# Reshaping a nanobody against L-rhamnose mutarotase

The target is a bacterial L-rhamnose mutarotase: MEIRNQESRISNSQEQSMFSRGLCMKLRPGCYAEYKRYHDELWPELAKSMSDNDVSMAIFRHGDRLFLHTAAPSEEHWARSRNVDVLDKWHEVMKALLETDENGEIIFDDLETAFEFGIFKD

The starting binder is a nanobody, numbered sequentially rather than by an antibody scheme: QVQLQESGGGLVQAGDSLRLSCAASGRNISFGAMGWFRQAPGKEREFVAASDGGTEYADSVKGRFTISRNNAKNTVYLQMNSLKPEDTAVYYCVALPPLYGRLKSPSDKGKYWGQGTQVTVSS

This is the structural model for those sequences.
């Protein structure tokens, strides 16, 4: 009787499940200092949600633009990190600091990935 | 402007299957959660299913409905099997902006909504 155990025979196949995305946001005039203060003193429940799900995040500023890179072991890890009730309150605070669309929601422009290497490689 | 367009609704008999589709277009919808709510006549809107890094289902549909997603097309699907008369409702596609929270939340804050598609299941 044969045993179906052939995943090991596909040695050249690479399965990378790292979730990695880039976003761009726009600061409202004069809001960077307050934006930075909120992130320097990140609410503990948000920090815990990201650390519990192995999320890494960096946000960079150029002018009135903020560029966010986020990564997690999988899309599911990322999604679980967003599944906390306090995020509603956080986004209400952030709406005062960041440009919003006509529905009043914060605009996150998706950034096209140009290159990935190392742990981000798909 | 975000637009969500549902399709695939209709009239079927109990025990039949239907597949709903929702195509999203516009800014501010990439990799955010997508999913489905429904509203039966005279009832409140209720959560059905979410594709949010995994899958989540209302208890009343577990095992019968399957959500799936094509991220390249920004399209979410709901395969509805073993339909019952109590599944009769308008089914709404919903989506969240990136970084926003949980789709299942009963709050309407932060959600983009489609116009809905009618599903009617006769005995």
């Amino acid at each position: 009787m044969e045993i179906r155990n052939q995943e090991s025979r596909i040695s050249n196949s690479q399965e990378q499940s790292m979730f990695s995305r880039g976003l761009c946001m726009k600061l409202r005039p004069g809001c960077y200092a307050e934006y930075k203060r909120y992130h320097d003193e990140l609410w503990p429940e948000l920090a815990k949600s990201m650390s519990d799900n192995d999320v890494s995040m960096a946000i960079f500023r150029h002018g009135d633009r903020l560029f966010l890179h986020t990564a997690a072991p999988s899309e599911e890890h990322w999604a679980r990190s967003r599944n906390v009730d306090v995020l509603d309150k956080w986004h209400e605070v952030m709406k005062a600091l960041l440009e919003t669309d006509e529905n009043g929601e914060i605009i996150f422009d998706d950034l096209e990935t140009a290159f990935e290497f190392g742990i981000f490689k798909d | 402007q975000v637009q969500l367009q549902e399709s695939g609704g209709g009239l079927v008999q109990a025990g039949d299957s239907l597949r709903l589709s929702c195509a999203a277009s516009g800014r501010n919808i990439s990799f955010g959660a997508m999913g489905w709510f429904r509203q039966a006549p005279g009832k409140e809107r209720e959560f059905v299913a979410a594709s949010d890094g995994g899958t989540e289902y209302a208890d009343s549909v577990k095992g019968r409905f399957t959500i799936s997603r094509n991220n390249a097309k920004n399209t979410v699907y709901l395969q509805m099997n073993s339909l019952k008369p109590e599944d009769t409702a308008v089914y709404y596609c919903v989506a969240l902006p990136p970084l926003y929270g949980r789709l299942k939340s009963p709050s309407d804050k932060g959600k983009y909504w489609g116009q809905g598609t009618q599903v009617t299941v006769s005995s």

The site combines a hydrophobic patch on the target (Phe19, Leu23, Trp78, Phe108) with Arg21 and an acidic border that includes Glu76, Glu105 and Asp110. The binder's CDR3 lies across the patch, with CDR1 alongside and CDR2 against the helix bearing Glu76.

All structures and outcomes here are computed, not measured. Each candidate makes one change to the incumbent, the best design so far.

## Gly53→Asp

The binder's Gly53, in CDR2, makes a backbone hydrogen bond with the target's Glu76. Bearing Gly53→Asp, the binder is predicted to bind far less strongly. The aspartate meets the target's Phe19, Glu75 and Trp78, hydrogen-bonding to the last, but the backbone bond is gone. A carboxylate probably sits badly beside this acidic helix.

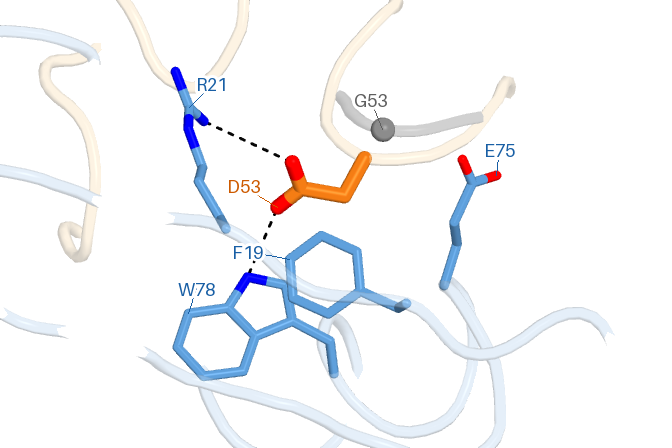
Gly53→Asp near the target's Phe19, Arg21, Glu75 and Trp78, with the old side chain gray, the new one orange and target residues blue. Only one of the repeated predictions is pictured each time, with dashes for its possible hydrogen bonds; some don't hold up in repeat predictions, and the text doesn't count them.

## Asn28→Val

Asn28, in CDR1, hydrogen-bonds to the target's backbone at Ile106 and Phe108 and rests against Ile107. The predicted call on valine is worse. It only grazes the target's Asp109, and losing the amide's hydrogen bonds is the likely cost.

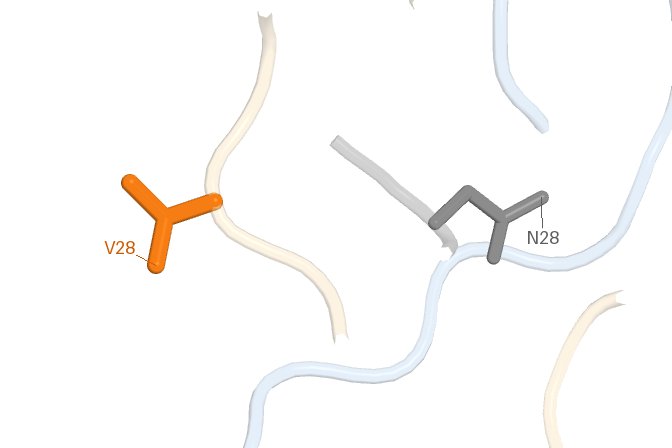
Asn28→Val, with the old binder laid onto the new pose.

## Gly54→Ala

Gly54, in CDR2, has no steady contact with the target. With alanine, predicted binding is about level with the incumbent, which stays. The methyl reaches the target's Glu76 while the binder's Ser30 loses its packing against Asp110, perhaps an even trade.

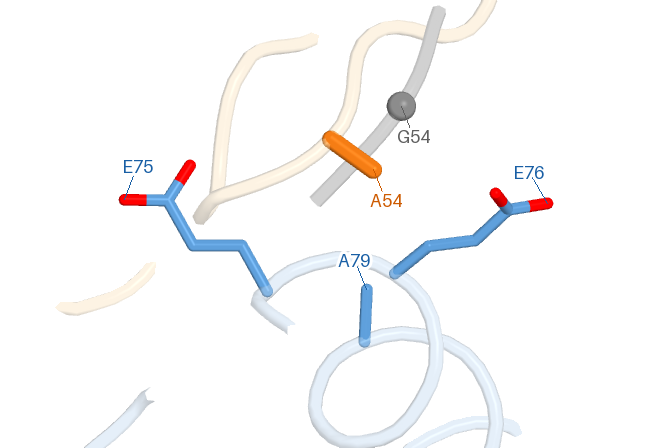
Gly54→Ala beside the target's Glu75, Glu76 and Ala79.

## Ser105→Pro

Ser105, in CDR3, makes no lasting contact either. If it becomes proline, the complex is expected to be far less stable. Proline also stays clear of the target, yet the binder's Ser30 loses hold of the target's Asp110. The effect looks indirect, possibly through a constrained loop backbone.

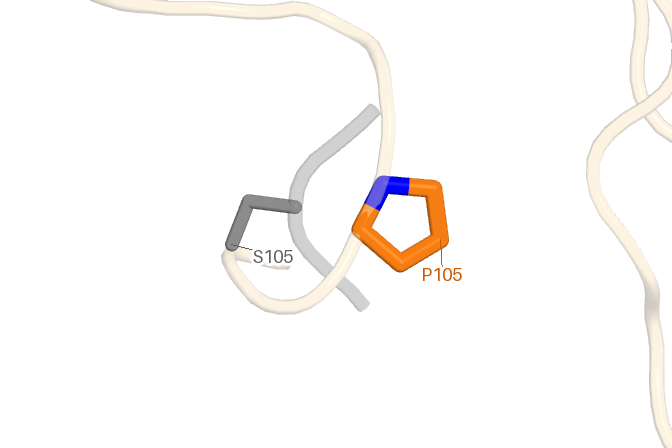
Close-up of Ser105→Pro in the binder.

## Lys109→Tyr

Lys109 is another CDR3 residue without a steady partner on the target. The tyrosine variant's predicted affinity is far lower. It cannot be placed reliably on the target, so contacts offer no explanation.

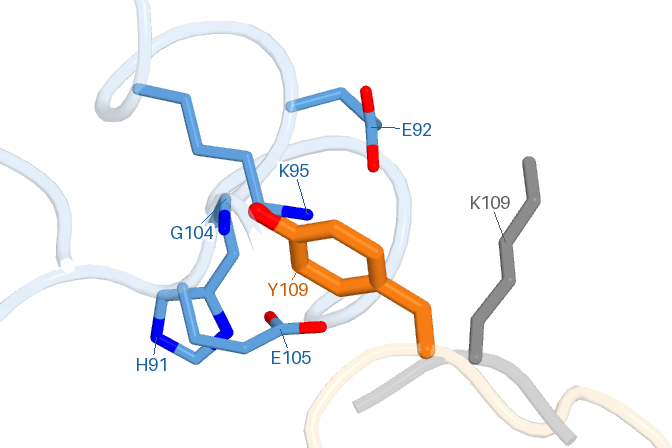
Lys109→Tyr laid onto the earlier pose, near the target's His91, Glu92, Lys95, Gly104 and Glu105.

## Glu56→Tyr

Glu56, in CDR2, does not consistently touch the target. Changing it to tyrosine tightens the modelled hold, and this candidate becomes the incumbent. Tyr56 hydrogen-bonds to the target's Glu76, as does the binder's Gly54 backbone. The binder's Arg102 gains a salt bridge to Glu76 and a bond to the Ala79 backbone. Replacing an acid with a hydrogen-bond donor plausibly eases the approach to this helix.

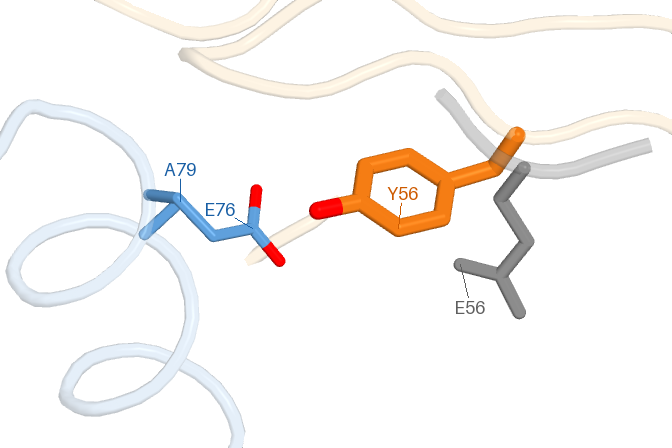
Glu56→Tyr with the target's Glu76 and Ala79.

## Gly53→Asp alongside Tyr56

In the new incumbent, Gly53 only brushes the target's Glu75 and Glu76. With aspartate here, the binder is again predicted to bind far less strongly. This time no dependable pose emerges. Both results are consistent with a position that has little room, particularly for negative charge.

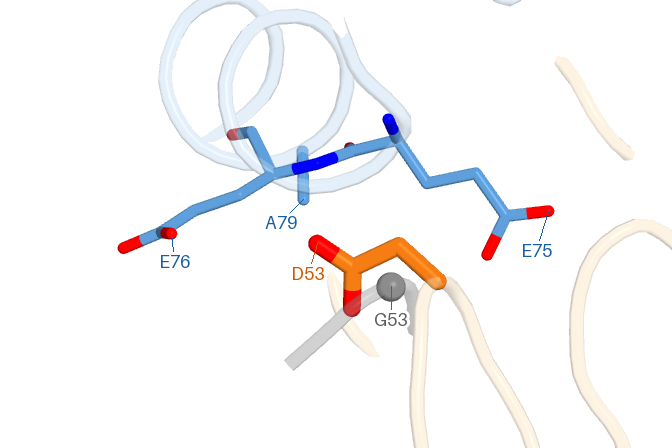
Gly53→Asp beside the target's Glu75, Glu76 and Ala79.

## Ser30→Arg

Ser30, in CDR1, now lies against the target's Asp110. Arginine is computed to be better and is carried forward. Its backbone hydrogen-bonds to the target's Arg21 and Asp110, while its side chain runs along Arg21 and forms a salt bridge with Glu75. The binder's Pro97 and Pro98 pick up the target's Glu105 and Arg21, respectively. Asn28 gives up its contacts, so the new anchor apparently outweighs the old one.

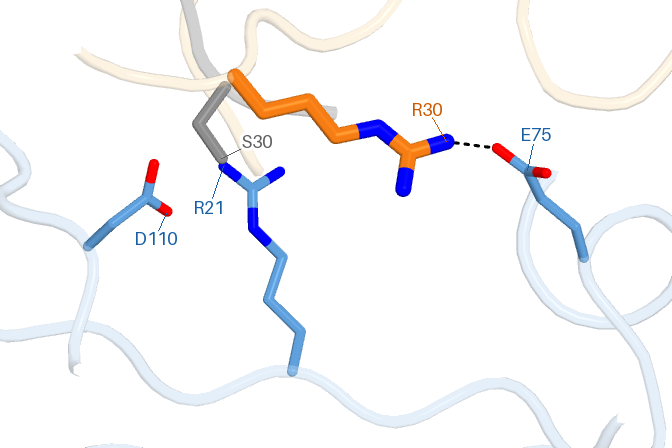
Ser30→Arg among the target's Arg21, Glu75 and Asp110.

## Tyr100→His

Tyr100, in CDR3, fits against the target's His91, Ile106 and Phe108, hydrogen-bonding to Glu105 and the Ile106 backbone. Histidine brings a loss in predicted binding. It keeps only the His91 contact, presumably because the shorter side chain cannot reach the other partners.

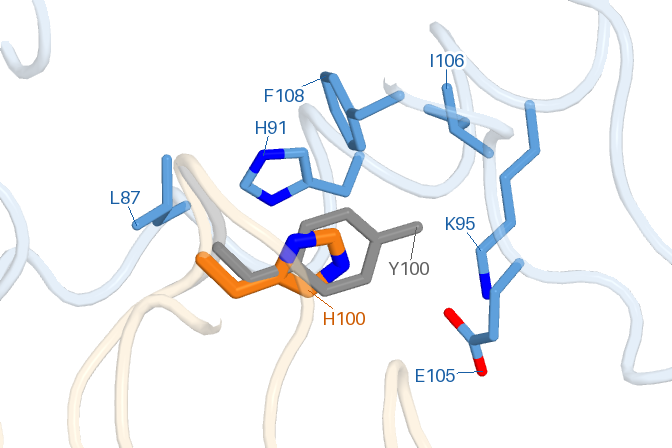
Tyr100→His with the target's Leu87, His91, Lys95, Glu105, Ile106 and Phe108.

## Gly54→Ile

Gly54 has no firm contact going into this change. With isoleucine, the complex is expected to be more stable, and the candidate takes over as incumbent. Ile54 nestles against the target's Glu76 and Ala79, while the binder's Arg102 leaves Ala79. It probably covers more of the helix than alanine could, although alanine was tried in an earlier background.

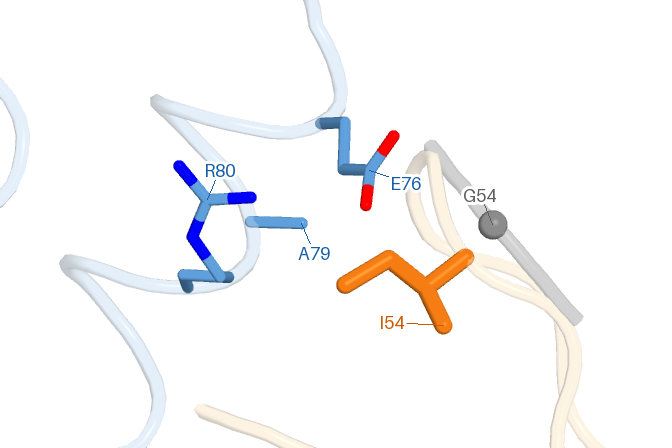
Gly54→Ile near the target's Glu76, Ala79 and Arg80.

## Ile54→Arg

Arginine now replaces the isoleucine that rests on the target's Glu76 and Ala79. Predicted affinity is far lower, so Ile54 stays. Arg54 touches Glu76 without forming a salt bridge and trades Ala79 for the target's Arg80, a like charge. Contacts shift elsewhere too: the binder's Arg102 pairs with Asp85, but Arg30, Pro97 and Tyr112 each lose a partner. This spot seems to suit compact nonpolar bulk.

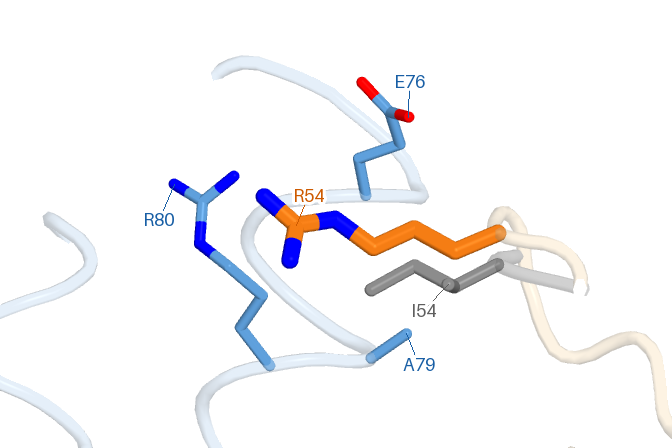
Ile54→Arg near the target's Glu76, Ala79 and Arg80.

## Pro98→Asp

Pro98, in CDR3, sits on the target's Arg21, Leu23 and Phe108. Aspartate makes the modelled hold far looser. No trustworthy pose is found, but burying a charge against leucine and phenylalanine would be costly, as might losing proline's rigidity.

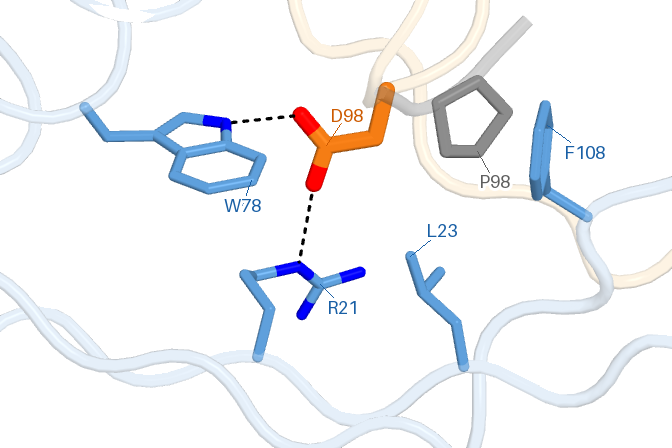
Pro98→Asp with the target's Arg21, Leu23, Trp78 and Phe108.

## Pro97→Asn

The neighbouring Pro97 contacts the target's Glu105 and Phe108. Bearing asparagine, the binder is predicted to bind much more weakly. Asn97 retains only Phe108, while Pro98 slips off the target's Leu23, Leu99 off Trp78 and Ile54 off Ala79. New polar links from the binder's Gly101 and Arg102 evidently do not compensate. Proline may hold the loop in register with the hydrophobic patch.

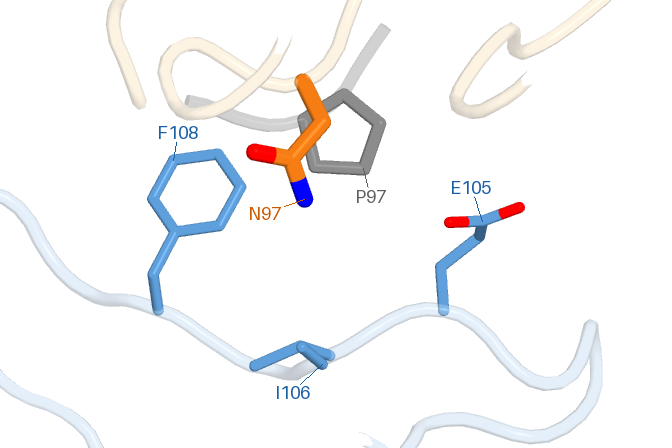
Pro97→Asn beside the target's Glu105, Ile106 and Phe108.

## Arg30→Lys

The binder's Arg30 engages the target's Arg21 and Asp110 and pairs with Glu75. Lysine makes little predicted difference, and arginine is retained. Lys30 reproduces the same contacts, suggesting that length and positive charge matter more than the guanidinium group itself.

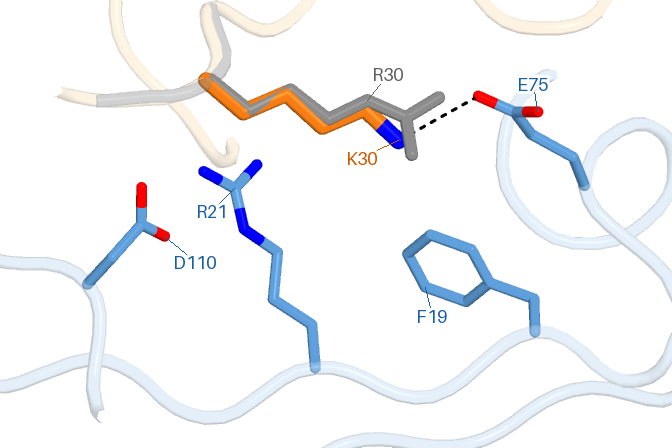
Arg30→Lys with the target's Phe19, Arg21, Glu75 and Asp110.

## Gly110→Arg

Gly110, in CDR3, hydrogen-bonds through its backbone to the target's Glu105. Arginine gives a loss in computed binding. It forms salt bridges with the target's Asp88 and Glu92 and touches Lys95, but the backbone bond disappears and the binder's Asp108 comes close to the target's Asp88. That repulsion and the lost bond may outweigh the new ion pairs.

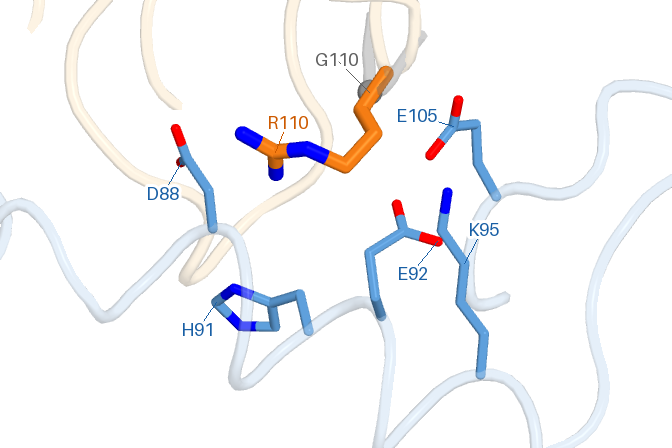
Gly110→Arg near the target's Asp88, His91, Glu92, Lys95 and Glu105.

## The resulting design

The best design carries Ser30→Arg, Gly54→Ile and Glu56→Tyr. It has a confidently modelled interface and is predicted to bind far better than the start.

Its sequence is: QVQLQESGGGLVQAGDSLRLSCAASGRNIRFGAMGWFRQAPGKEREFVAASDGITYYADSVKGRFTISRNNAKNTVYLQMNSLKPEDTAVYYCVALPPLYGRLKSPSDKGKYWGQGTQVTVSS

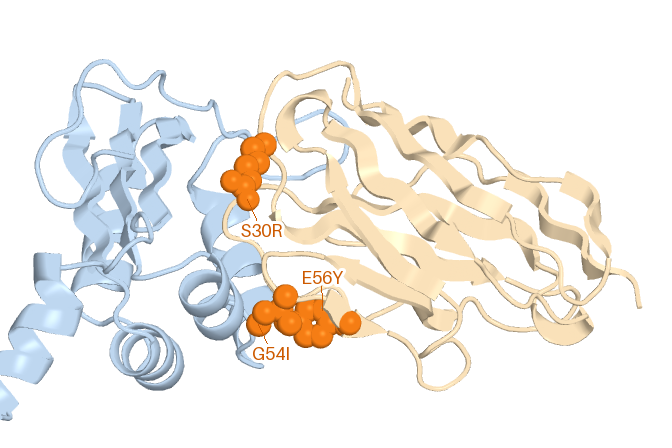
The final complex, with the target pale blue, the binder pale orange and the changed side chains as orange spheres.

## What this target wants

The predictions favor keeping the binder's CDR3 core: prolines at 97 and 98 and Leu99 over the target's Leu23, Trp78 and Phe108, with Tyr100 reaching Glu105 and Ile106. Around it, the binder's Arg102 and Lys104 meet Asn83, Gly110 bonds to Glu105, and Tyr112 bonds to Asp101.

At the edge, they favor a long cation at binder position 30 to pair with the target's Glu75, and a branched hydrophobe at 54 against Glu76 and Ala79. Tyrosine is preferred to glutamate at 56, although it keeps no steady contact in the final model.

They disfavor aspartate at binder positions 53 and 98, arginine at 54 and 110, asparagine at 97, histidine at 100, and valine at 28, at least while Asn28 grips the target's backbone. Proline at 105 and tyrosine at 109 also fare poorly, so a CDR3 residue without target contacts is not necessarily free to change.